# Fitting a minibinder to a Bacillaceae DUF1617 protein

How do you grip a surface where acids, bases and hydrophobic side chains sit side by side? The helical site on this DUF1617 family protein from Bacillaceae posed that problem: covering a nonpolar patch can also strip water from a neighboring charge, which then needs a partner.

Target sequence: MKIAIENGKLVGCISVLEKLQIKGLKSIHRTRLANILIENLKRVSKEEEQLKKDHSKKDEKGEAIVIDGKYDVEDMDALKEDMDKFLKETVVIEGGDSPVFLKSVKQSLEESEVEWVGKESYDYAYLYEAFENSENPKEENK

Starting 90-residue minibinder: QKDDEDDEDEKRIEKIFKAILGEEEVLLRIYKKFKDDDDEGDIKAFLKHFAKNIAREYGDDDSDDVDDVADEILKLLKKIDDEDEEEEKQ

The two are predicted to dock like this:
């Protein structure tokens, strides 16, 4: 089982996982997935910062110029285009030798009695669809 | 005349700030995990990413005001965490 989560959706998925009201082994499995997503979030945040630096004017040492704590972006539209593409790139999470933990988390999402409201409903739906897509992949025509 | 444009920007930033505060408990938990893992240097980049992600939902992905919001959220999280440590030390 493999799930794919867009870089820009990591925070919402983590929030849904943390709000699950579960205990024991189900909680361990949820926490394992949440920690995997948090580690990816650390990487994504650094790569986003690097994108801003790459689009910023450089000083004589080749380092990004910072004015009042903010990067001096050379072409904001170019940065937006790269950032949009970056945020739509996915992180793939595999169960490895133990696919049981991903199935456990999916079951916890299905059985959850949490009342998802507003933004939470969209984040829940996105995460659930990631599991559904992994279990029911579309077959490609040959 | 210019005041109308500034008011519209201020209202948008206020909405973004309130949306981020709606996730305060999750943010604090993530902040504490960064500290426990000795990744404090990465917290500012994370908060900027988070704030930008929220701002995009409000149609605002220009970064200068969003970065300021992330800095204010970082200050809030540090204040809350420091208060928790003082209470435990009592």
């Amino acid at each position: 089982m493999k799930i794919a989560i867009e870089n820009g959706k990591l925070v919402g998925c983590i929030s849904v996982l943390e709000k699950l009201q579960i205990k024991g082994l189900k909680s361990i499995h949820r926490t394992r997935l949440a920690n995997i997503l948090i580690e990816n979030l650390k990487r994504v945040s650094k790569e986003e910062e690097q994108l801003k630096k790459d689009h910023s004017k450089k000083d004589e040492k080749g380092e990004a110029i910072v004015i009042d704590g903010k990067y001096d972006v050379e072409d904001m539209d170019a940065l937006k285009e790269d950032m949009d593409k970056f945020l739509k790139e996915t992180v793939v999470i595999e169960g490895g030798d133990s696919p049981v933990f991903l199935k456990s988390v999916k079951q916890s999402l299905e059985e959850s009695e949490v009342e998802w409201v507003g933004k939470e409903s969209y984040d829940y739906a996105y995460l659930y669809e990631a599991f559904e897509n992994s279990e029911n992949p579309k077959e490609e025509n040959k | 005349q210019k005041d109308d444009e500034d008011d519209e920007d201020e209202k948008r930033i206020e909405k973004i700030f309130k949306a981020i505060l709606g996730e305060e408990e999750v943010l604090l938990r993530i902040y504490k995990k960064f500290k426990d893992d000795d990744d404090e240097g990465d917290i500012k980049a994370f908060l900027k990413h988070f704030a930008k992600n929220i701002a995009r939902e409000y149609g605002d992905d220009d970064s200068d005001d969003v970065d300021d919001v992330a800095d204010e959220i970082l200050k809030l999280l540090k204040k809350i965490d420091d208060e928790d440590e003082e209470e435990e030390k009592q």

None of these binders was made or assayed, so both structures and outcomes are predictions. Each variant was built from the running best, initially the starting design, and its edits were carried forward only if it did better.

## K48M

Binder Lys48, in helix 2, grazed target Glu49 and Gly69. The K48M form was predicted to perform on a par with the running best. Methionine only brushed target Lys52, so one marginal contact apparently replaced another.

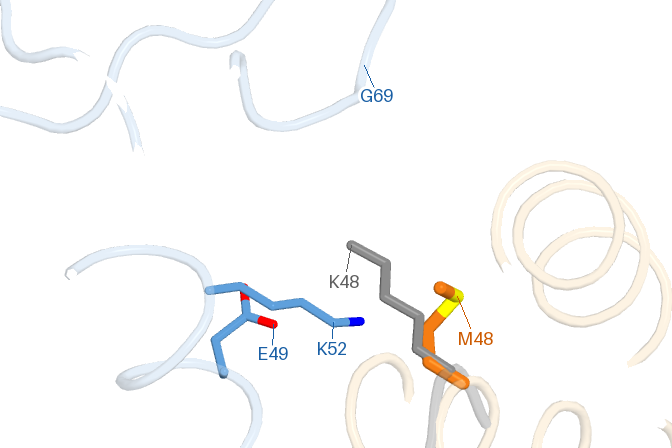
K48M, with the old side chain in gray, the new one in orange, and target Glu49, Lys52 and Gly69 in blue. The close-ups each come from a single predicted structure, whose polar contacts are dashed; some don't hold up in repeat predictions, and the text doesn't count them.

## K33Y

Binder Lys33, in helix 1, rested against target Ile38. K33Y was a predicted regression from the running best. The variant could not be placed reliably on the target, so its contacts were unknown. A rigid ring may have fitted poorly where lysine could bend.

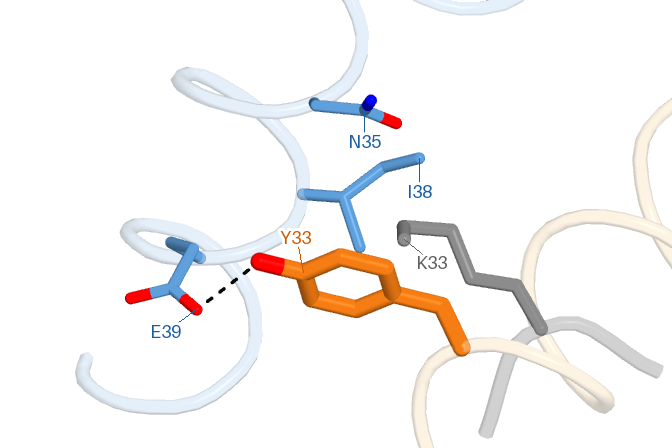
K33Y beside target Asn35, Ile38 and Glu39.

## E57R

Binder Glu57, in helix 2, lay against target Lys119. E57R was computed to be worse than the running best. No dependable binding geometry emerged, but putting a positive charge beside that lysine plausibly caused repulsion.

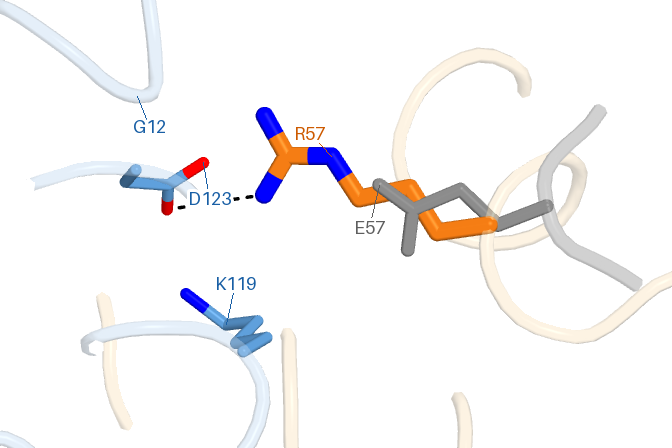
E57R with target Gly12, Lys119 and Asp123.

## F46I

Binder Phe46, in helix 2, contacted target Leu41. Versus the running best, F46I was predicted to bind better, and it was kept.

Isoleucine reached target Lys42 and Ser45 as well as Leu41. In helix 1, binder Arg29 and Phe34 gained packing against target Ile38, while the binder's loop residues Asp37 and Asp39 lost salt bridges to target Lys42. The smaller, branched side chain may have let both helices settle more snugly.

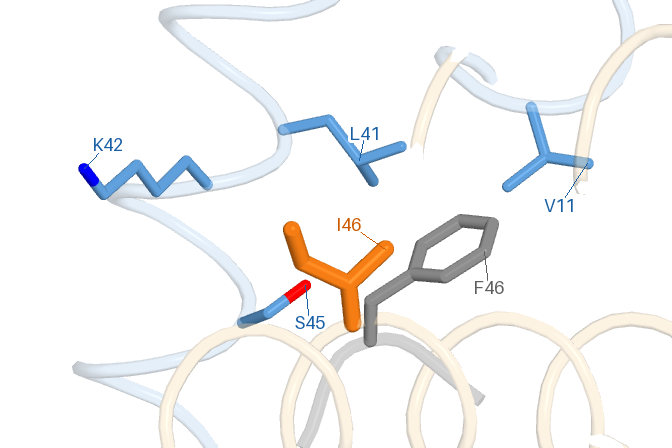
F46I among target Val11, Leu41, Lys42 and Ser45.

## R29L

Binder Arg29, in helix 1, formed a salt bridge with target Glu18, hydrogen-bonded to Asn35 and touched Ile38. Introducing R29L conserved the predicted affinity. Leucine retained only packing against target Glu18, but new salt bridges from binder Asp42 and Glu57 may have compensated.

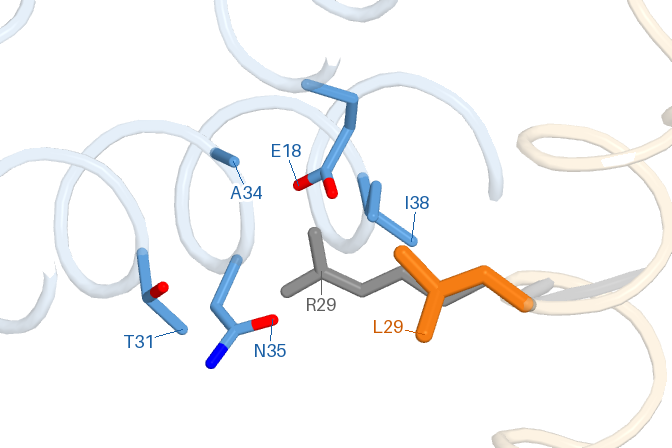
R29L near target Glu18, Asn35 and Ile38.

## E23H

Binder Glu23, in helix 1, hydrogen-bonded to target Ser15 and paired with target Lys119. The modelled affinity of E23H came out even with the running best. Histidine preserved the hydrogen bond, and binder Glu57 picked up the lysine, perhaps offsetting the lost pair.

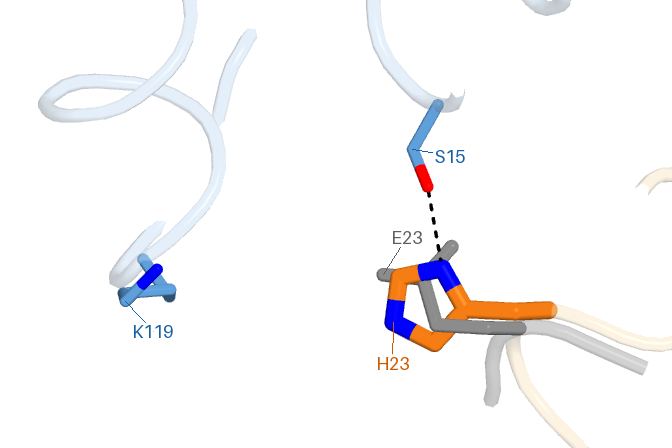
E23H with target Ser15 and Lys119.

## K48R

Binder Lys48 had only a glancing contact with target Glu49. The K48R form was predicted to perform about as well as the running best. Arginine made a salt bridge to that glutamate, but an exposed ion pair may barely repay the cost of displacing water.

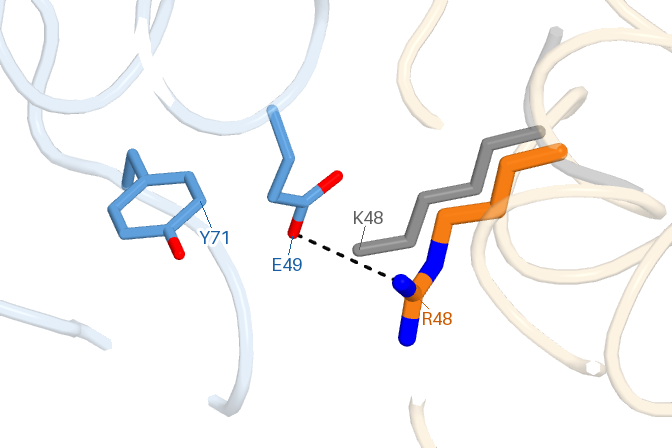
K48R beside target Glu49 and Tyr71.

## F34L

Binder Phe34, in helix 1, covered target Ile38, Glu39 and Lys42. F34L brought no appreciable predicted change from the running best. Leucine merely skimmed target Lys42, while binder Glu57 gained a salt bridge to target Lys119. The ring's packing seemed either dispensable or compensated.

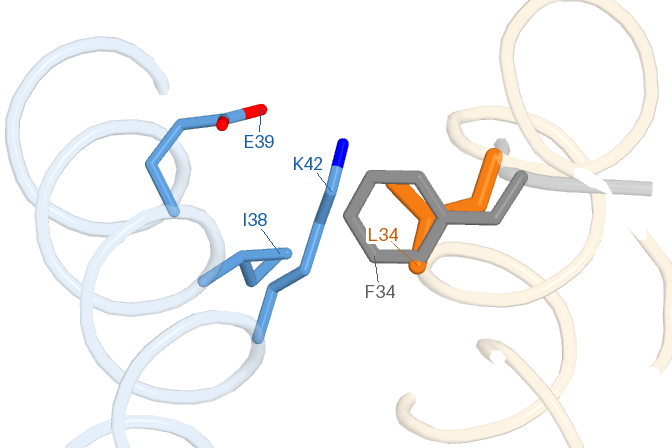
F34L facing target Ile38, Glu39 and Lys42.

## K52R

Binder Lys52, in helix 2, paired with target Glu48 but sat near the target's own Lys52. K52R was computed to be better than the running best and was carried forward with F46I.

Arginine bridged both target Glu48 and Glu49, although the like charge remained nearby. Salt bridges also appeared from binder Arg56 to target Glu48 and from binder Glu57 to target Lys119. The broad guanidinium group probably suited the adjacent acids better than lysine's single amine.

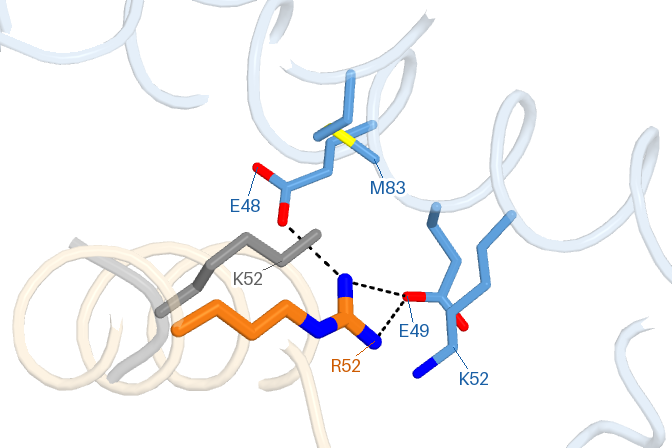
K52R among target Glu48, Glu49, Lys52 and Met83.

## N53V

Binder Asn53, in helix 2, scarcely reached target Gly8. Versus the running best, N53V was predicted to bind about equally well. Valine settled against the glycine, but binder Arg52 lost its bridge to target Glu49, and binder Arg56 switched from target Glu48 to Asp84. Gains and losses may have cancelled.

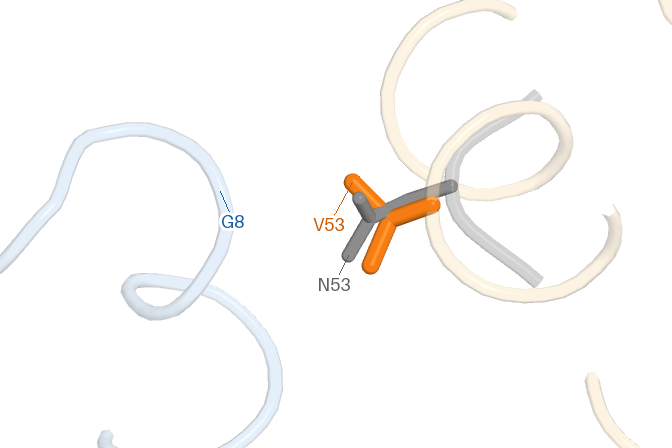
N53V next to target Gly8.

## E23D, D39E, D42H and D67E

Binder Glu23 engaged target Ser15 and Lys19, while loop residue Asp39 had no steady partner. Binder Asp42, in helix 2, bridged target Lys42 and Lys46, and binder Asp67, in helix 3, paired with target Lys52. Together, the edits compromised the predicted affinity.

Asp23 preserved both interactions and Glu39 stayed unengaged. His42 still touched both lysines without the salt bridges, and Glu67 lost its partner. Lost charge pairing was a likely cause, though no single edit could be blamed.

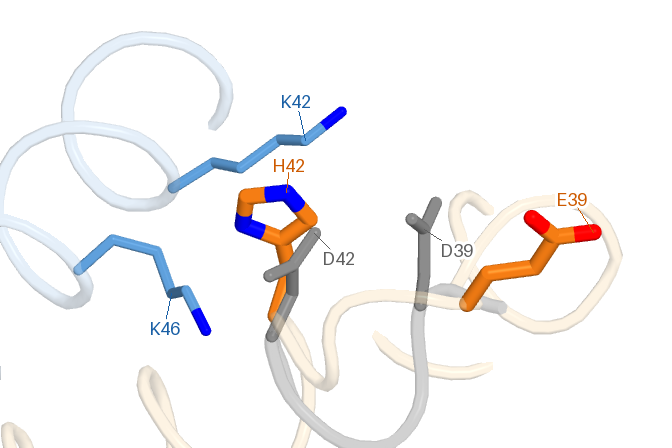
D42H and D39E with target Lys42 and Lys46.

## D62N

Binder Asp62, in the loop before helix 3, brushed target Lys52 and Met76. The computed affinity of D62N came out level with the running best. Asparagine only grazed target Met76 and Leu79, suggesting that the charge had contributed little.

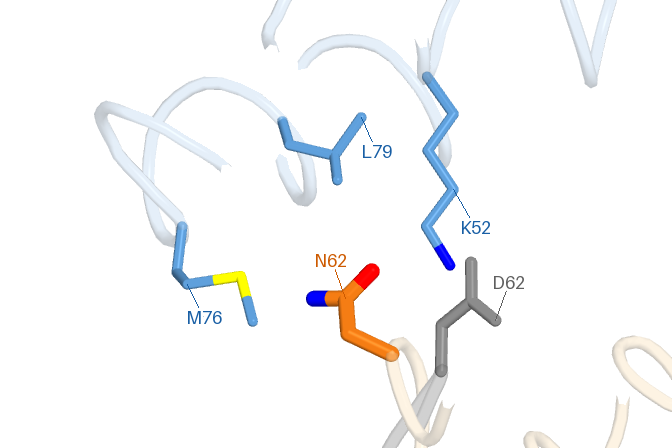
D62N near target Lys52, Met76 and Leu79.

## D62E

This edit lengthened the same binder aspartate, at the fringe of target Lys52 and Met76. The D62E form was predicted to perform much like the running best. Glutamate lightly touched target Met76, Lys80 and Met83, apparently finding no firm partner despite its reach.

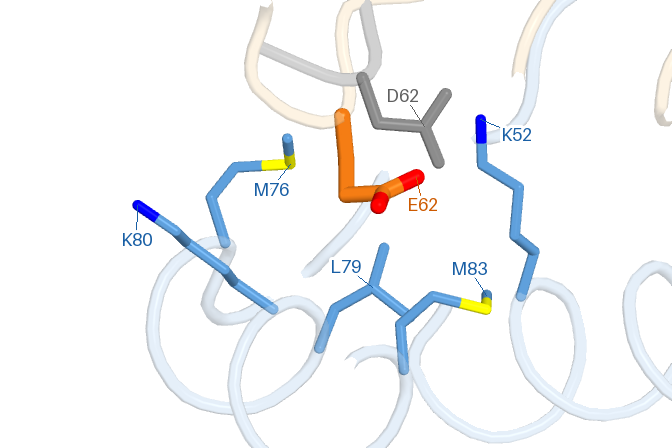
D62E near target Lys52, Met76, Lys80 and Met83.

## V26A, F34R, D42W and K48Y

In binder helix 1, Val26 contacted target Ser15 and Glu18, and Phe34 covered target Ile38, Glu39 and Lys42. In helix 2, Asp42 bridged target Lys42 and Lys46, and Lys48 grazed target Glu49. The combination was a large predicted regression from the running best.

No reliable complex was obtained. Removing an acid and adding arginine near target Lys42 could have been costly, as could the aromatic bulk, but these effects were not separable.

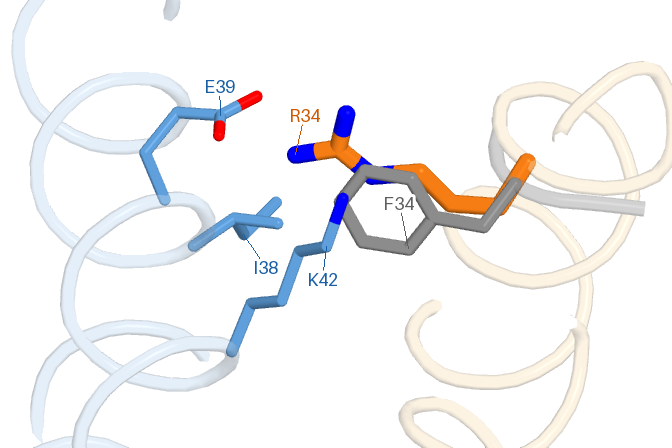
F34R, laid onto the earlier design's pose, with target Ile38, Glu39 and Lys42.

## V26T

Binder Val26 leaned on target Ser15 and Glu18. V26T was computed to be roughly equivalent to the running best. Threonine made only faint contact with target Ile14 and Glu18, so valine's packing probably mattered little.

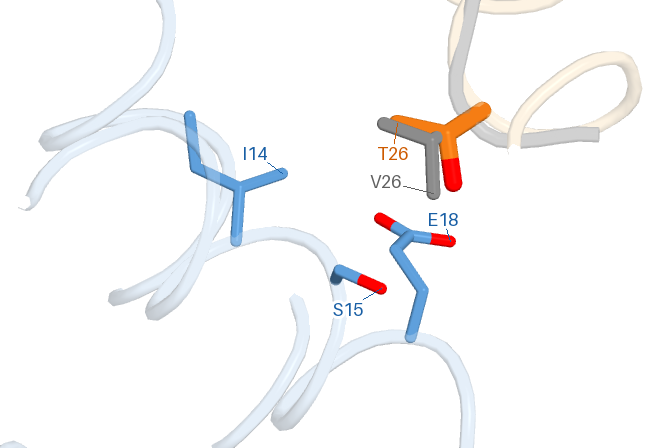
V26T beside target Ile14, Ser15 and Glu18.

## E23M

Binder Glu23 hydrogen-bonded to target Ser15 and paired with target Lys19. Versus the running best, E23M was expected to bind about equally well. Methionine lay against target Val11 and Ser15, apparently trading polar interactions for packing of similar worth.

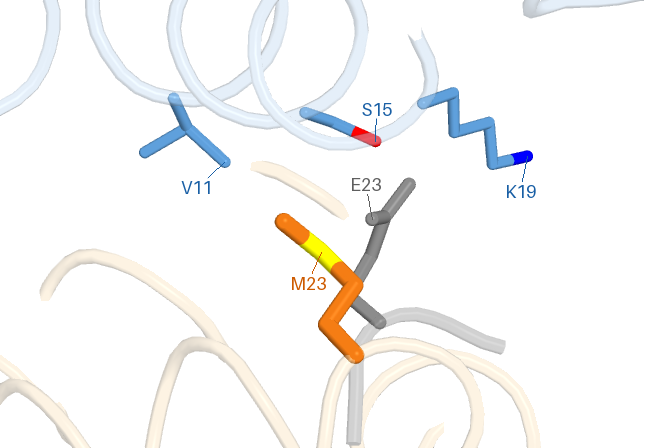
E23M with target Val11, Ser15 and Lys19.

## V26T, N53V, D61H and S63E

Binder Val26 touched target Ser15 and Glu18, and binder Asn53 grazed target Gly8. Neither Asp61, in the binder's loop, nor Ser63, in its helix 3, had a steady contact. Introduced together, these edits greatly improved the predicted affinity, and all four were kept.

Thr26 rested on target Ser15, Val53 on target Gly8 and His61 on target Lys80. Glu63 formed a salt bridge with target Lys52 and lay along target Met76 and Leu79. Binder His49 also gained a hydrogen bond to the backbone of target Asn7.

V26T and N53V had each been neutral alone, which pointed toward the new contacts at positions 61 and 63. Neither of those edits was tried singly, however, and the four may have cooperated.

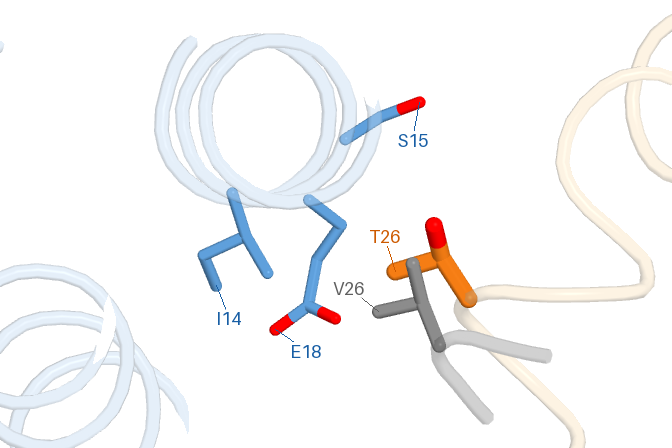
V26T in the combined variant, with target Ile14, Ser15 and Glu18.

## K33E, F34M, R52I and D62N

Binder Lys33 and Phe34 shared target Ile38, with Phe34 also touching target Lys42. Binder Arg52 bridged target Glu48 and Glu49 and lay against Met83 and Leu87, while binder Asp62 brushed target Met76. This variant's predicted affinity came out behind the running best.

Glu33 scarcely reached the target, Met34 retained only target Lys42, and Asn62 had no steady contact. Ile52 made only glancing contacts, and binder Asp42 lost its bridge to target Lys42. Losing the arginine's network was a plausible cause, though R52I was not isolated.

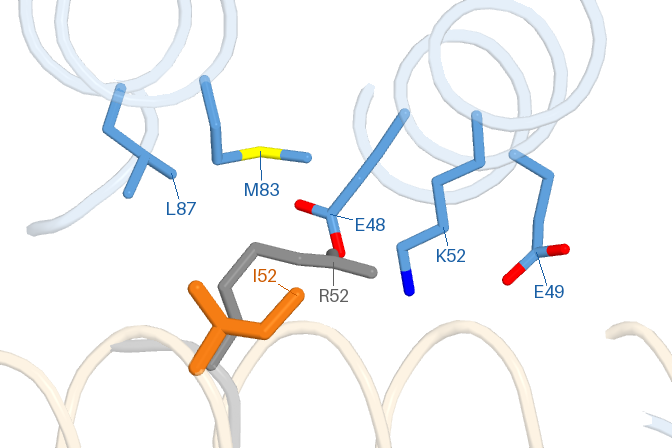
R52I among target Glu48, Glu49, Lys52, Met83 and Leu87.

## What this target wants from a binder

The overall best design carried V26T, F46I, K52R, N53V, D61H and S63E. It had a confidently modelled interface and was predicted to bind far better than the start.

Final sequence: QKDDEDDEDEKRIEKIFKAILGEEETLLRIYKKFKDDDDEGDIKAILKHFARVIAREYGDHDEDDVDDVADEILKLLKKIDDEDEEEEKQ

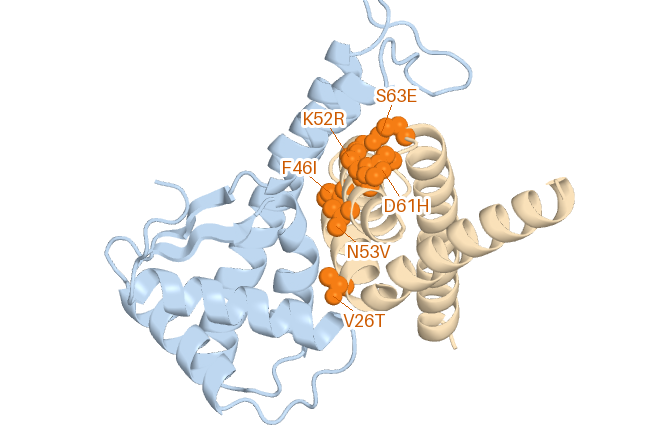
The final complex, with the target in pale blue, the binder in pale orange and side chains that differ from the start as orange spheres.

The predictions favored an interface centered on binder helix 2. The clearest evidence supported a compact hydrophobic Ile46 against target Leu41, and Arg52 spanning target Glu48 and Glu49. Binder His49 and Phe50 contacted target Glu48 and Val11, respectively, but were never varied. Binder His61 and Glu63, favored as a set with Thr26 and Val53, extended the contact toward target Lys52, Met76, Leu79 and Lys80.

Binder positions 23, 26, 29, 34, 48, 53 and 62 tolerated the single edits tried, without benefit. The predictions favored keeping acids opposite target lysines at binder position 57 and, less certainly, 42 and 67. They argued against tyrosine at 33, arginine at 57, and combinations that stripped the salt bridges from binder Asp42 or Arg52.